The target was a nuclear transport factor 2 family protein from a Planctomycetota bacterium. Its site combined hydrophobic strand residues with loops rich in polar and charged side chains, and the binder was a nanobody.

Target sequence: MSISRETLQRYLDVHNAAIDAGDFAALVQLFAPDGELHFVGIDFGPFAGRDAIAAAFRERPPINKLALTSVTADGNKATAVYATAENPGERAGTLVLTTDDELIRRLTISVIKRPTDG

Starting nanobody: QVQLQESGGGLVQAGGSLRLSCAASGRTSSLGSMGWFRQAPGKEREFVAAVLFLFNYPYYADSVKGRFTISRDNAKNTVFLQMNSLKPEDTAVYYCAGSKSLGSLRSPGDYDYWGKGTQVTVSS

Modelled complex:
Amino acid sequence: MSISRETLQRYLDVHNAAIDAGDFAALVQLFAPDGELHFVGIDFGPFAGRDAIAAAFRERPPINKLALTSVTADGNKATAVYATAENPGERAGTLVLTTDDELIRRLTISVIKRPTDG
Amino acid sequence: QVQLQESGGGLVQAGGSLRLSCAASGRTSSLGSMGWFRQAPGKEREFVAAVLFLFNYPYYADSVKGRFTISRDNAKNTVFLQMNSLKPEDTAVYYCAGSKSLGSLRSPGDYDYWGKGTQVTVSS
């Protein structure tokens, strides 16, 4: 199993546990010290370095637990489709993660826009 | 299913403030977003504000940016709309809406659940 696949699974597990705890410090520690957090589909970030990432989670803490619906991983890169754990049939977006050793070098969280009625 | 109940509407003078509440009940953990729409007589229902629960991310219509703030309580079952610097053109019935989706939600068709509305009247 690739390091990037294992790291992505750790991210998801720690993310969901952090919601229960109301504390994202453990999640931030999964990033490399100069690691990056990026968002696509919302105007938030990017954030470089653990201090900025910690501030991002403090400013807008996630509320929904996530579940992965597919994962592909090759070497130090993993890509997953995710949904909320409460609505696993409703695709919410993608996660793209790269690793440096066992730490997250870059995480990109994409949010899928729902079609409008017009 | 999810039920939504608005409160906090009323009559206010121009320049004043009101705070709307929307209490969600039922299967509230299935919600990915909640928002507010408004409808004035003879007009279509228009987007006001929404919060995406994934990262507690707010969206606003241009007409209300800087004046209105959407927020959510610690229990995640109630969403608030703080309306400041109110104008007569803000007069409308305000509807709370909820969606299972995490996407950017600006159209009525994006929402799965609706409240019955609360009247806001801003006098000049």

Numbering runs sequentially along each chain, not by an antibody scheme. All structures and binding effects here were computed rather than measured.

The starting nanobody, the initial running best, laid CDR2 against target F39, Y82 and the loops around I42 and P62. CDR1 met target E86 and N87, while CDR3 reached target T84, A92, K113 and R114.

The first mutant, F55I + P58I, altered CDR2, where F55 packed against target F39 and P62, and P58 against target R60. After these mutations, the binder was predicted to hold the target far more loosely than the running best did. No reliable pose emerged. Isoleucine may have fitted poorly in place of a flat ring, or removing proline may have loosened the loop.

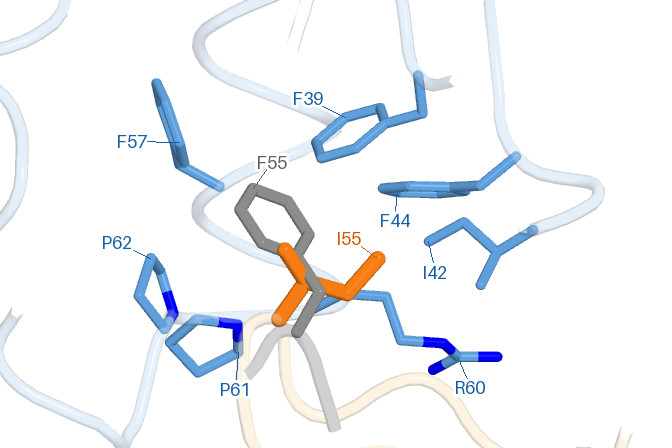
F55I near target F39 and P62, with the old side chain gray, the new one orange and target residues blue. Each close-up shows one of several predicted models, with close polar atoms joined by dashes; some don't hold up in repeat predictions, and the text doesn't count them.

F53K + F55D replaced F55 and F53, which rested on target I63 and hydrogen-bonded to it backbone to backbone. For this pair, predicted binding was far lower, with no dependable pose. Charges are costly to bury against nonpolar surfaces, so either mutation could have been responsible.

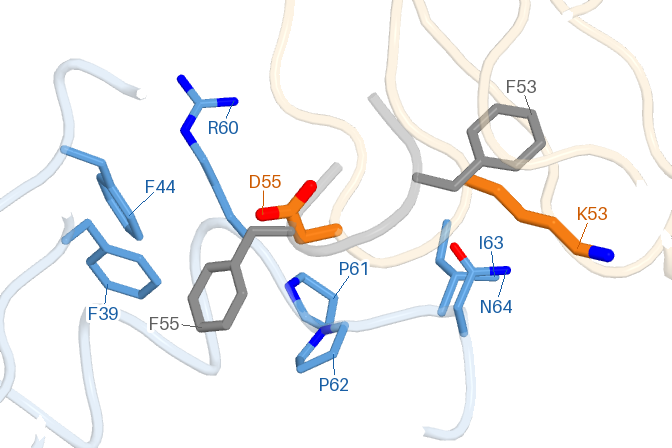
F53K + F55D, overlaid on the earlier pose, near target F39, P62 and I63.

F55Q changed only the ring lying against target F39 and P62. Owing to this mutation, the modelled complex weakened greatly and its arrangement became uncertain. Even an uncharged polar group could not stand in, suggesting that this patch needed a large hydrophobic partner.

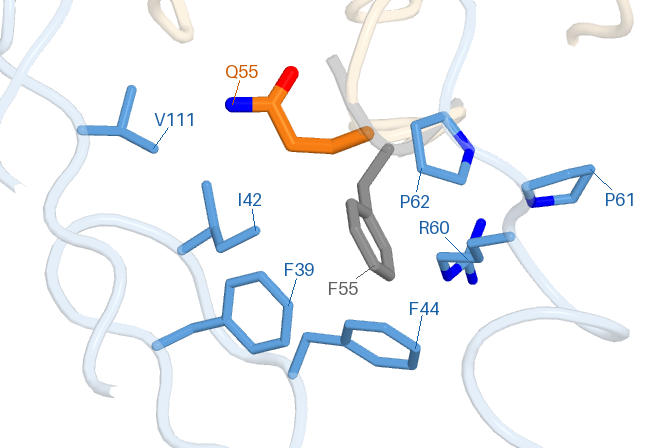
F55Q, overlaid on the earlier pose, near target F39 and P62.

S29Y + L102G removed a CDR1 hydrogen bond to target E86 and CDR3 packing against target T84 and A92. Per the model, the pair probably impaired recognition. Without a trustworthy pose, crowding by tyrosine could not be distinguished from lost packing or added flexibility at glycine.

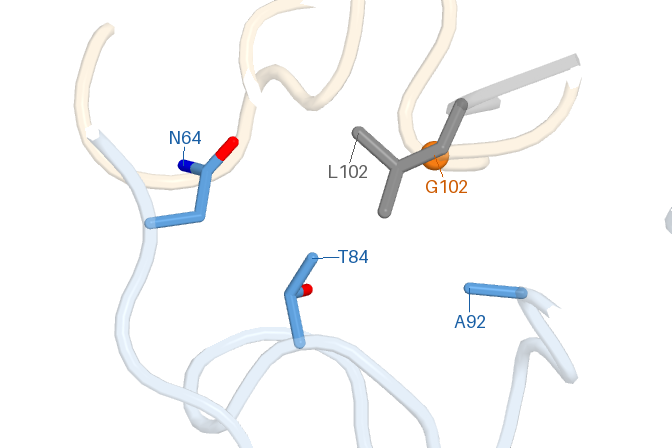
L102G near target N64, T84 and A92.

F53K + Y59W changed the CDR2 ring on target I63 and a tyrosine that only grazed target G41 and I42. This binder was predicted to bind far more weakly than the running best and could not be placed with confidence. Lysine at 53 had now appeared in two poor mutants, though never alone.

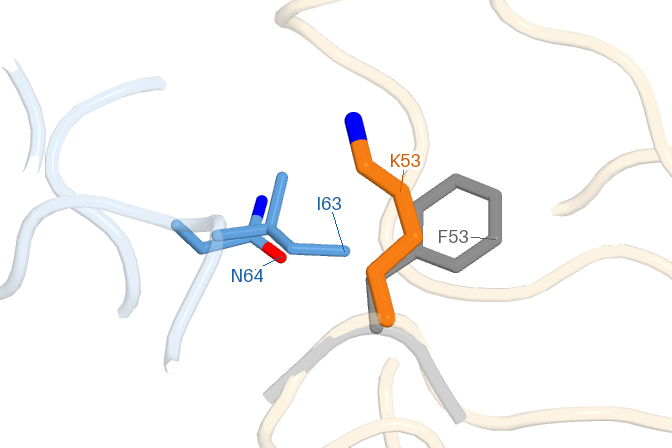
F53K near target I63 and N64.

S29N + S99A replaced serines hydrogen-bonded to target E86 and R114, respectively. After the exchange, the binder was expected to hold on about as tightly as the running best. N29 still lay against E86, A99 made no lasting contact, and the binder's K100 gained a backbone hydrogen bond to target N87. Neither serine's bond seemed essential.

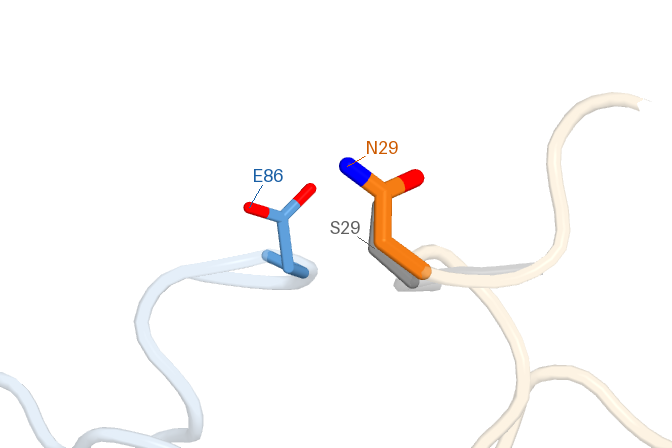
S29N beside target E86.

F53G + L102S trimmed the side chains resting on target I63 and on target T84 and A92. For this mutant, computed binding was higher, and it became the running best. G53 kept the backbone bond to target I63 and added one to N64, while S102 only brushed the target. The binder's R27 formed a salt bridge with target E86, L54 reached target A92 and K100 bonded to target N87, although S101 and D112 lost contacts with target R114. Less bulk may have let the loops settle closer, but neither mutation could be credited alone.

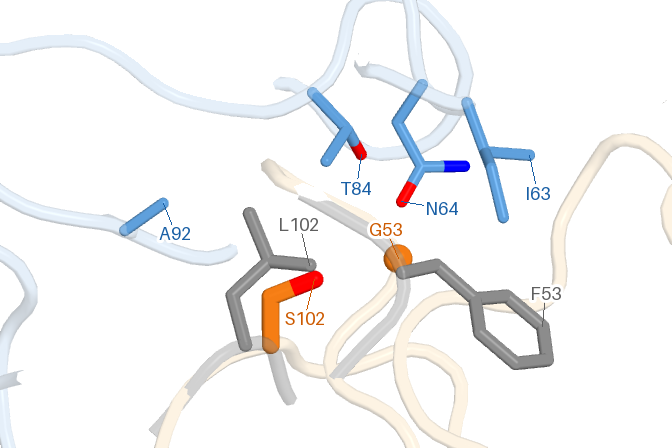
F53G + L102S near target I63, N64, T84 and A92.

On this new background, S29I + L52F changed a serine touching target E86 and a CDR2 leucine skimming target I42 and V111. Owing to the pair, the predicted complex weakened sharply. F52 packed against both residues, but I29 made no stable contact, and the binder lost the bonds from R27 to target E86 and from L31 to target N64. The larger ring may have displaced CDR1.

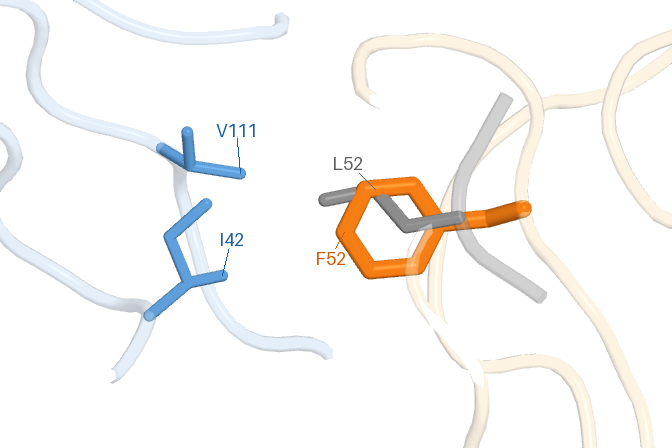
L52F near target I42 and V111.

S30M + F55E replaced a serine whose backbone bonded to target N87 and the ring now nestled among target F39, I42, P62, I109 and V111. Per the model, recognition was probably severely impaired, and no convincing pose remained. A carboxylate in that hydrophobic pocket was the likely cause, given F55Q, although methionine may have contributed.

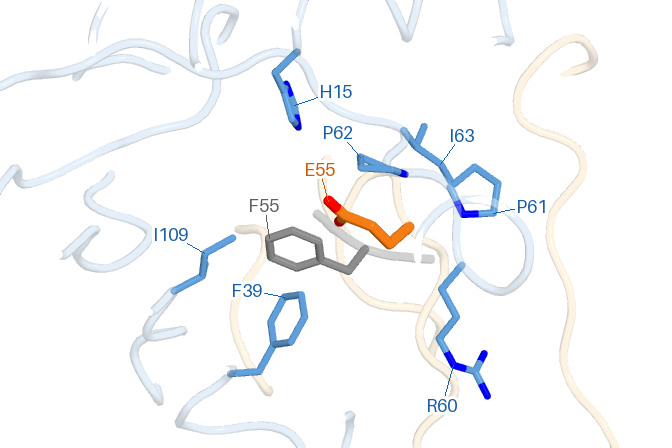
S30M's partner mutation F55E, overlaid on the earlier pose, near target F39, P62 and I109.

L52V + L54I altered the CDR2 leucines lying lightly on target I42 and V111 and more firmly on target Y82 and A92. This binder was expected to bind far more weakly than the running best, and its position was unresolved. Both replacements remained hydrophobic but branched nearer the backbone, which may have distorted the loop.

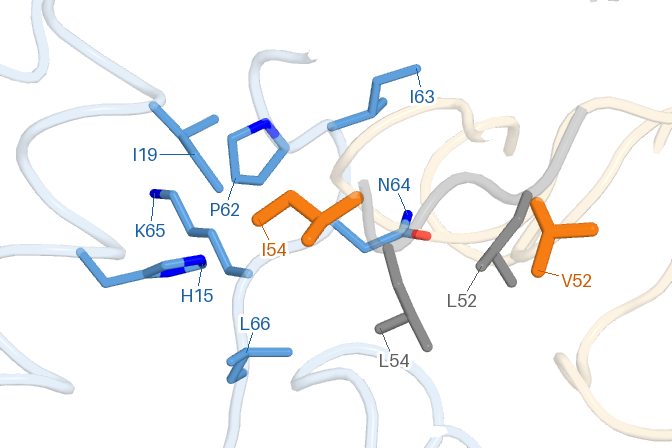
L52V + L54I, overlaid on the earlier pose, near target I63, N64 and L66.

S29L + G32T enlarged CDR1 residues that touched target E86 and grazed target N64. After these mutations, the binder held on about as tightly as the running best in the model. L29 lay against E86, and T32 brushed target N64, T84 and N87. The binder's S101 regained target R114 while some CDR2 contacts lapsed, so this edge apparently tolerated modest bulk.

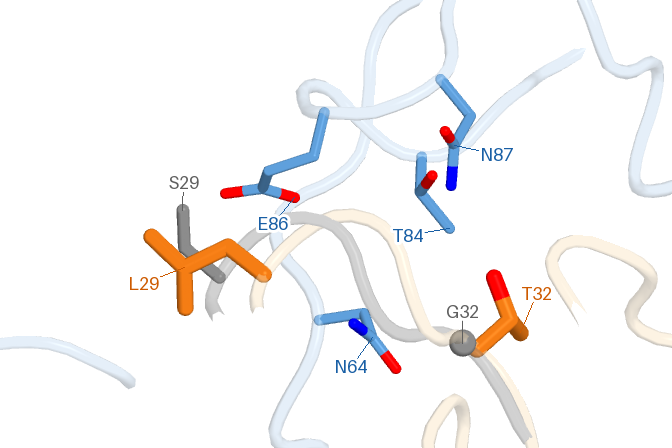
S29L + G32T near target N64, T84, E86 and N87.

K100R changed a CDR3 residue whose backbone bonded to target N87. For this mutation, predicted binding was steady. The bond persisted, as suited a contact independent of the side chain. The binder's R27 lost its salt bridge to target E86 at no evident cost.

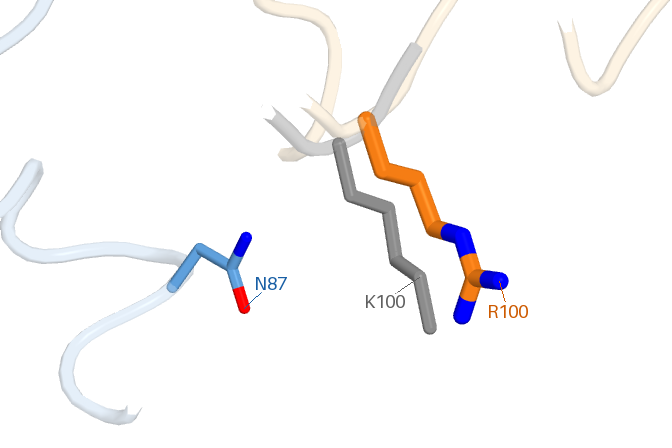
K100R beside target N87.

D110G removed a CDR3 aspartate that was only just in contact with target R114. Owing to this mutation, the computed complex weakened drastically and had no well-defined pose. So slight a contact did not explain the loss. Aspartate may have supported the loop's shape or offset nearby positive charge.

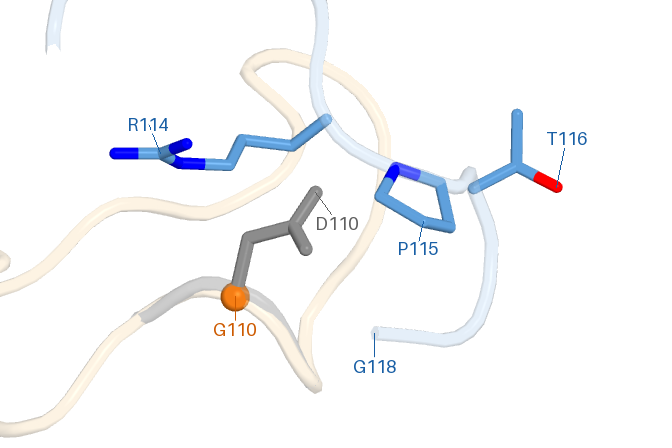
D110G, overlaid on the earlier pose, near target R114 and T116.

S104I replaced a CDR3 serine that scarcely reached target I112. Per the model, it probably enhanced recognition greatly, and the mutant became the running best. I104 packed against target I42 and K113 and formed backbone-to-backbone hydrogen bonds with target I112 and R114. The binder's S101 also bonded to R114, while L54 left target A92. Isoleucine favors an extended backbone, so it plausibly both covered nonpolar surface and aligned CDR3 for strand-like pairing.

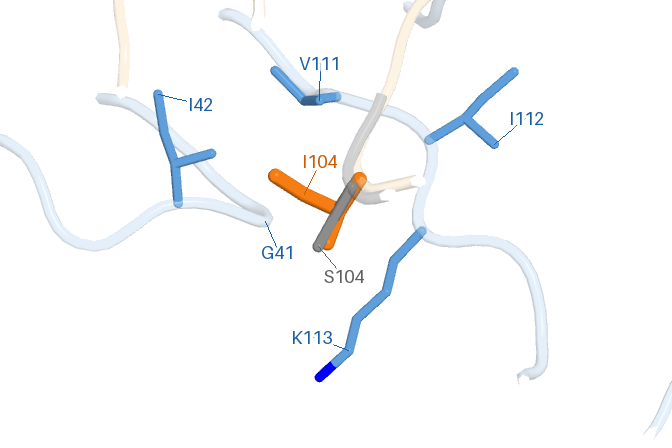
S104I near target I42, I112 and K113.

S101Y, made on that background, replaced a CDR3 serine hydrogen-bonded to target E90 and R114. This binder was predicted to bind about as strongly as the running best. Y101 packed against E90, perhaps compensating for the serine's bonds. The binder also lost the bond from S30 to target N87 and the salt bridge that D110 had by then formed with R114.

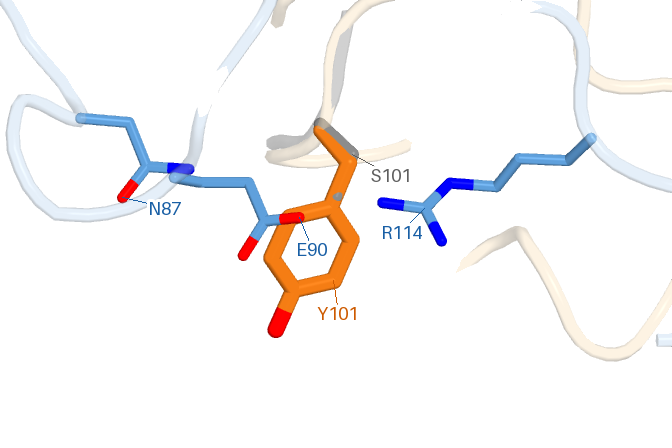
S101Y near target N87, E90 and R114.

P58T + K100R changed the proline resting on target R60 and the lysine bonded through its backbone to target N87. After both mutations, the binder was expected to hold on about as tightly as the running best. T58 only grazed R60, and R100 kept the backbone bond. Proline thus seemed dispensable, pointing toward F55I as the likelier problem in the first mutant.

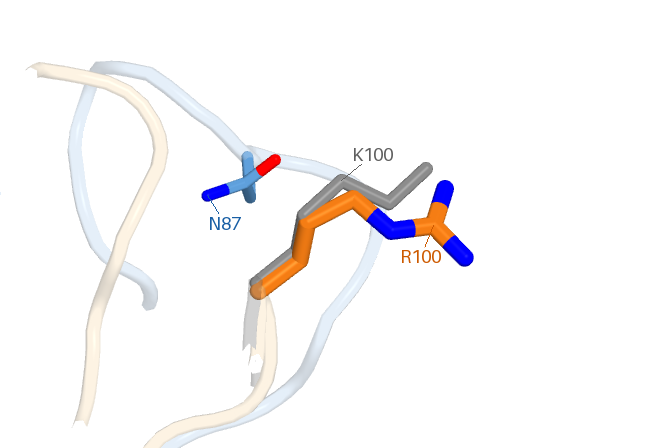
K100R beside target N87.

G32F put a ring in CDR1 where glycine had lightly touched target N64. For this mutation, modelled binding was lower. F32 packed against target N64, T84, E86 and N87, but the binder lost the bond from S30 to N87 and the packing of R106 on target T116. Since threonine had been tolerated, the bulkier ring probably wedged into this polar patch and shifted the loops.

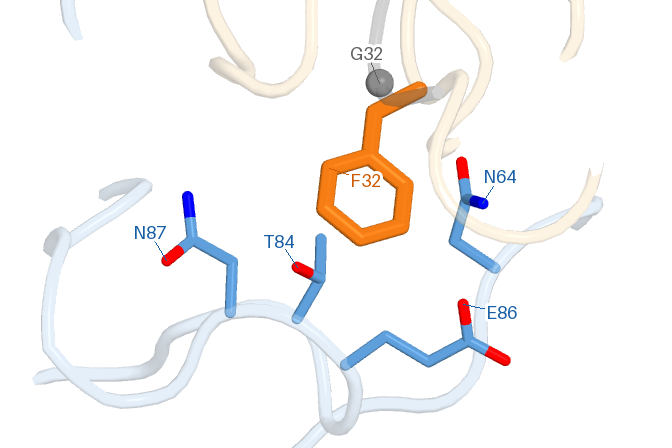
G32F near target N64, T84, E86 and N87.

The best design overall carried F53G + L102S + S104I. It was predicted to bind far better than the starting nanobody, with a confidently modelled interface.

Final sequence: QVQLQESGGGLVQAGGSLRLSCAASGRTSSLGSMGWFRQAPGKEREFVAAVLGLFNYPYYADSVKGRFTISRDNAKNTVFLQMNSLKPEDTAVYYCAGSKSSGILRSPGDYDYWGKGTQVTVSS

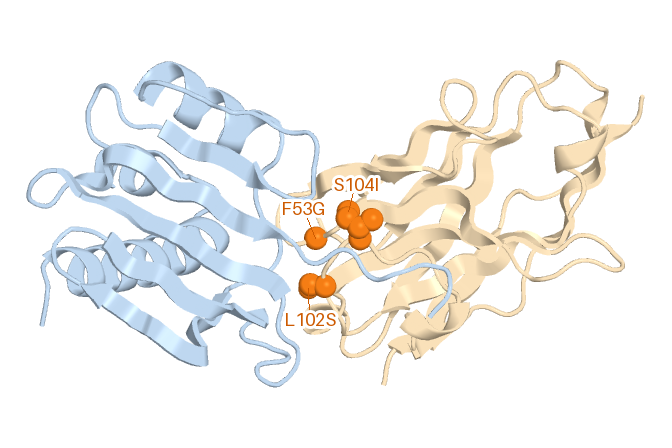
The final complex, with the target pale blue, the binder pale orange and side chains that differ from the start as orange spheres.

For this target, the predictions favored two hydrophobic anchors supported by backbone hydrogen bonds. In CDR2, the binder needed a large nonpolar side chain at 55, with phenylalanine fitting against target F39, I109 and V111. In CDR3, isoleucine at 104 covered target I42 and K113 while its backbone paired with target I112 and R114. The binder's Y57 lay along target I42 to F44 but was never varied.

Around these anchors, the predictions favored glycine at binder position 53 together with serine at 102, leucines at 52 and 54, and aspartate at 110. Positions 29, 58, 99, 100 and 101 each accepted some substitution without gain. The changes to avoid were polar or charged residues at 55, glycine at 110, a bulky ring at 32 and, less certainly, lysine at 53 or reshaped side chains at 52 and 54.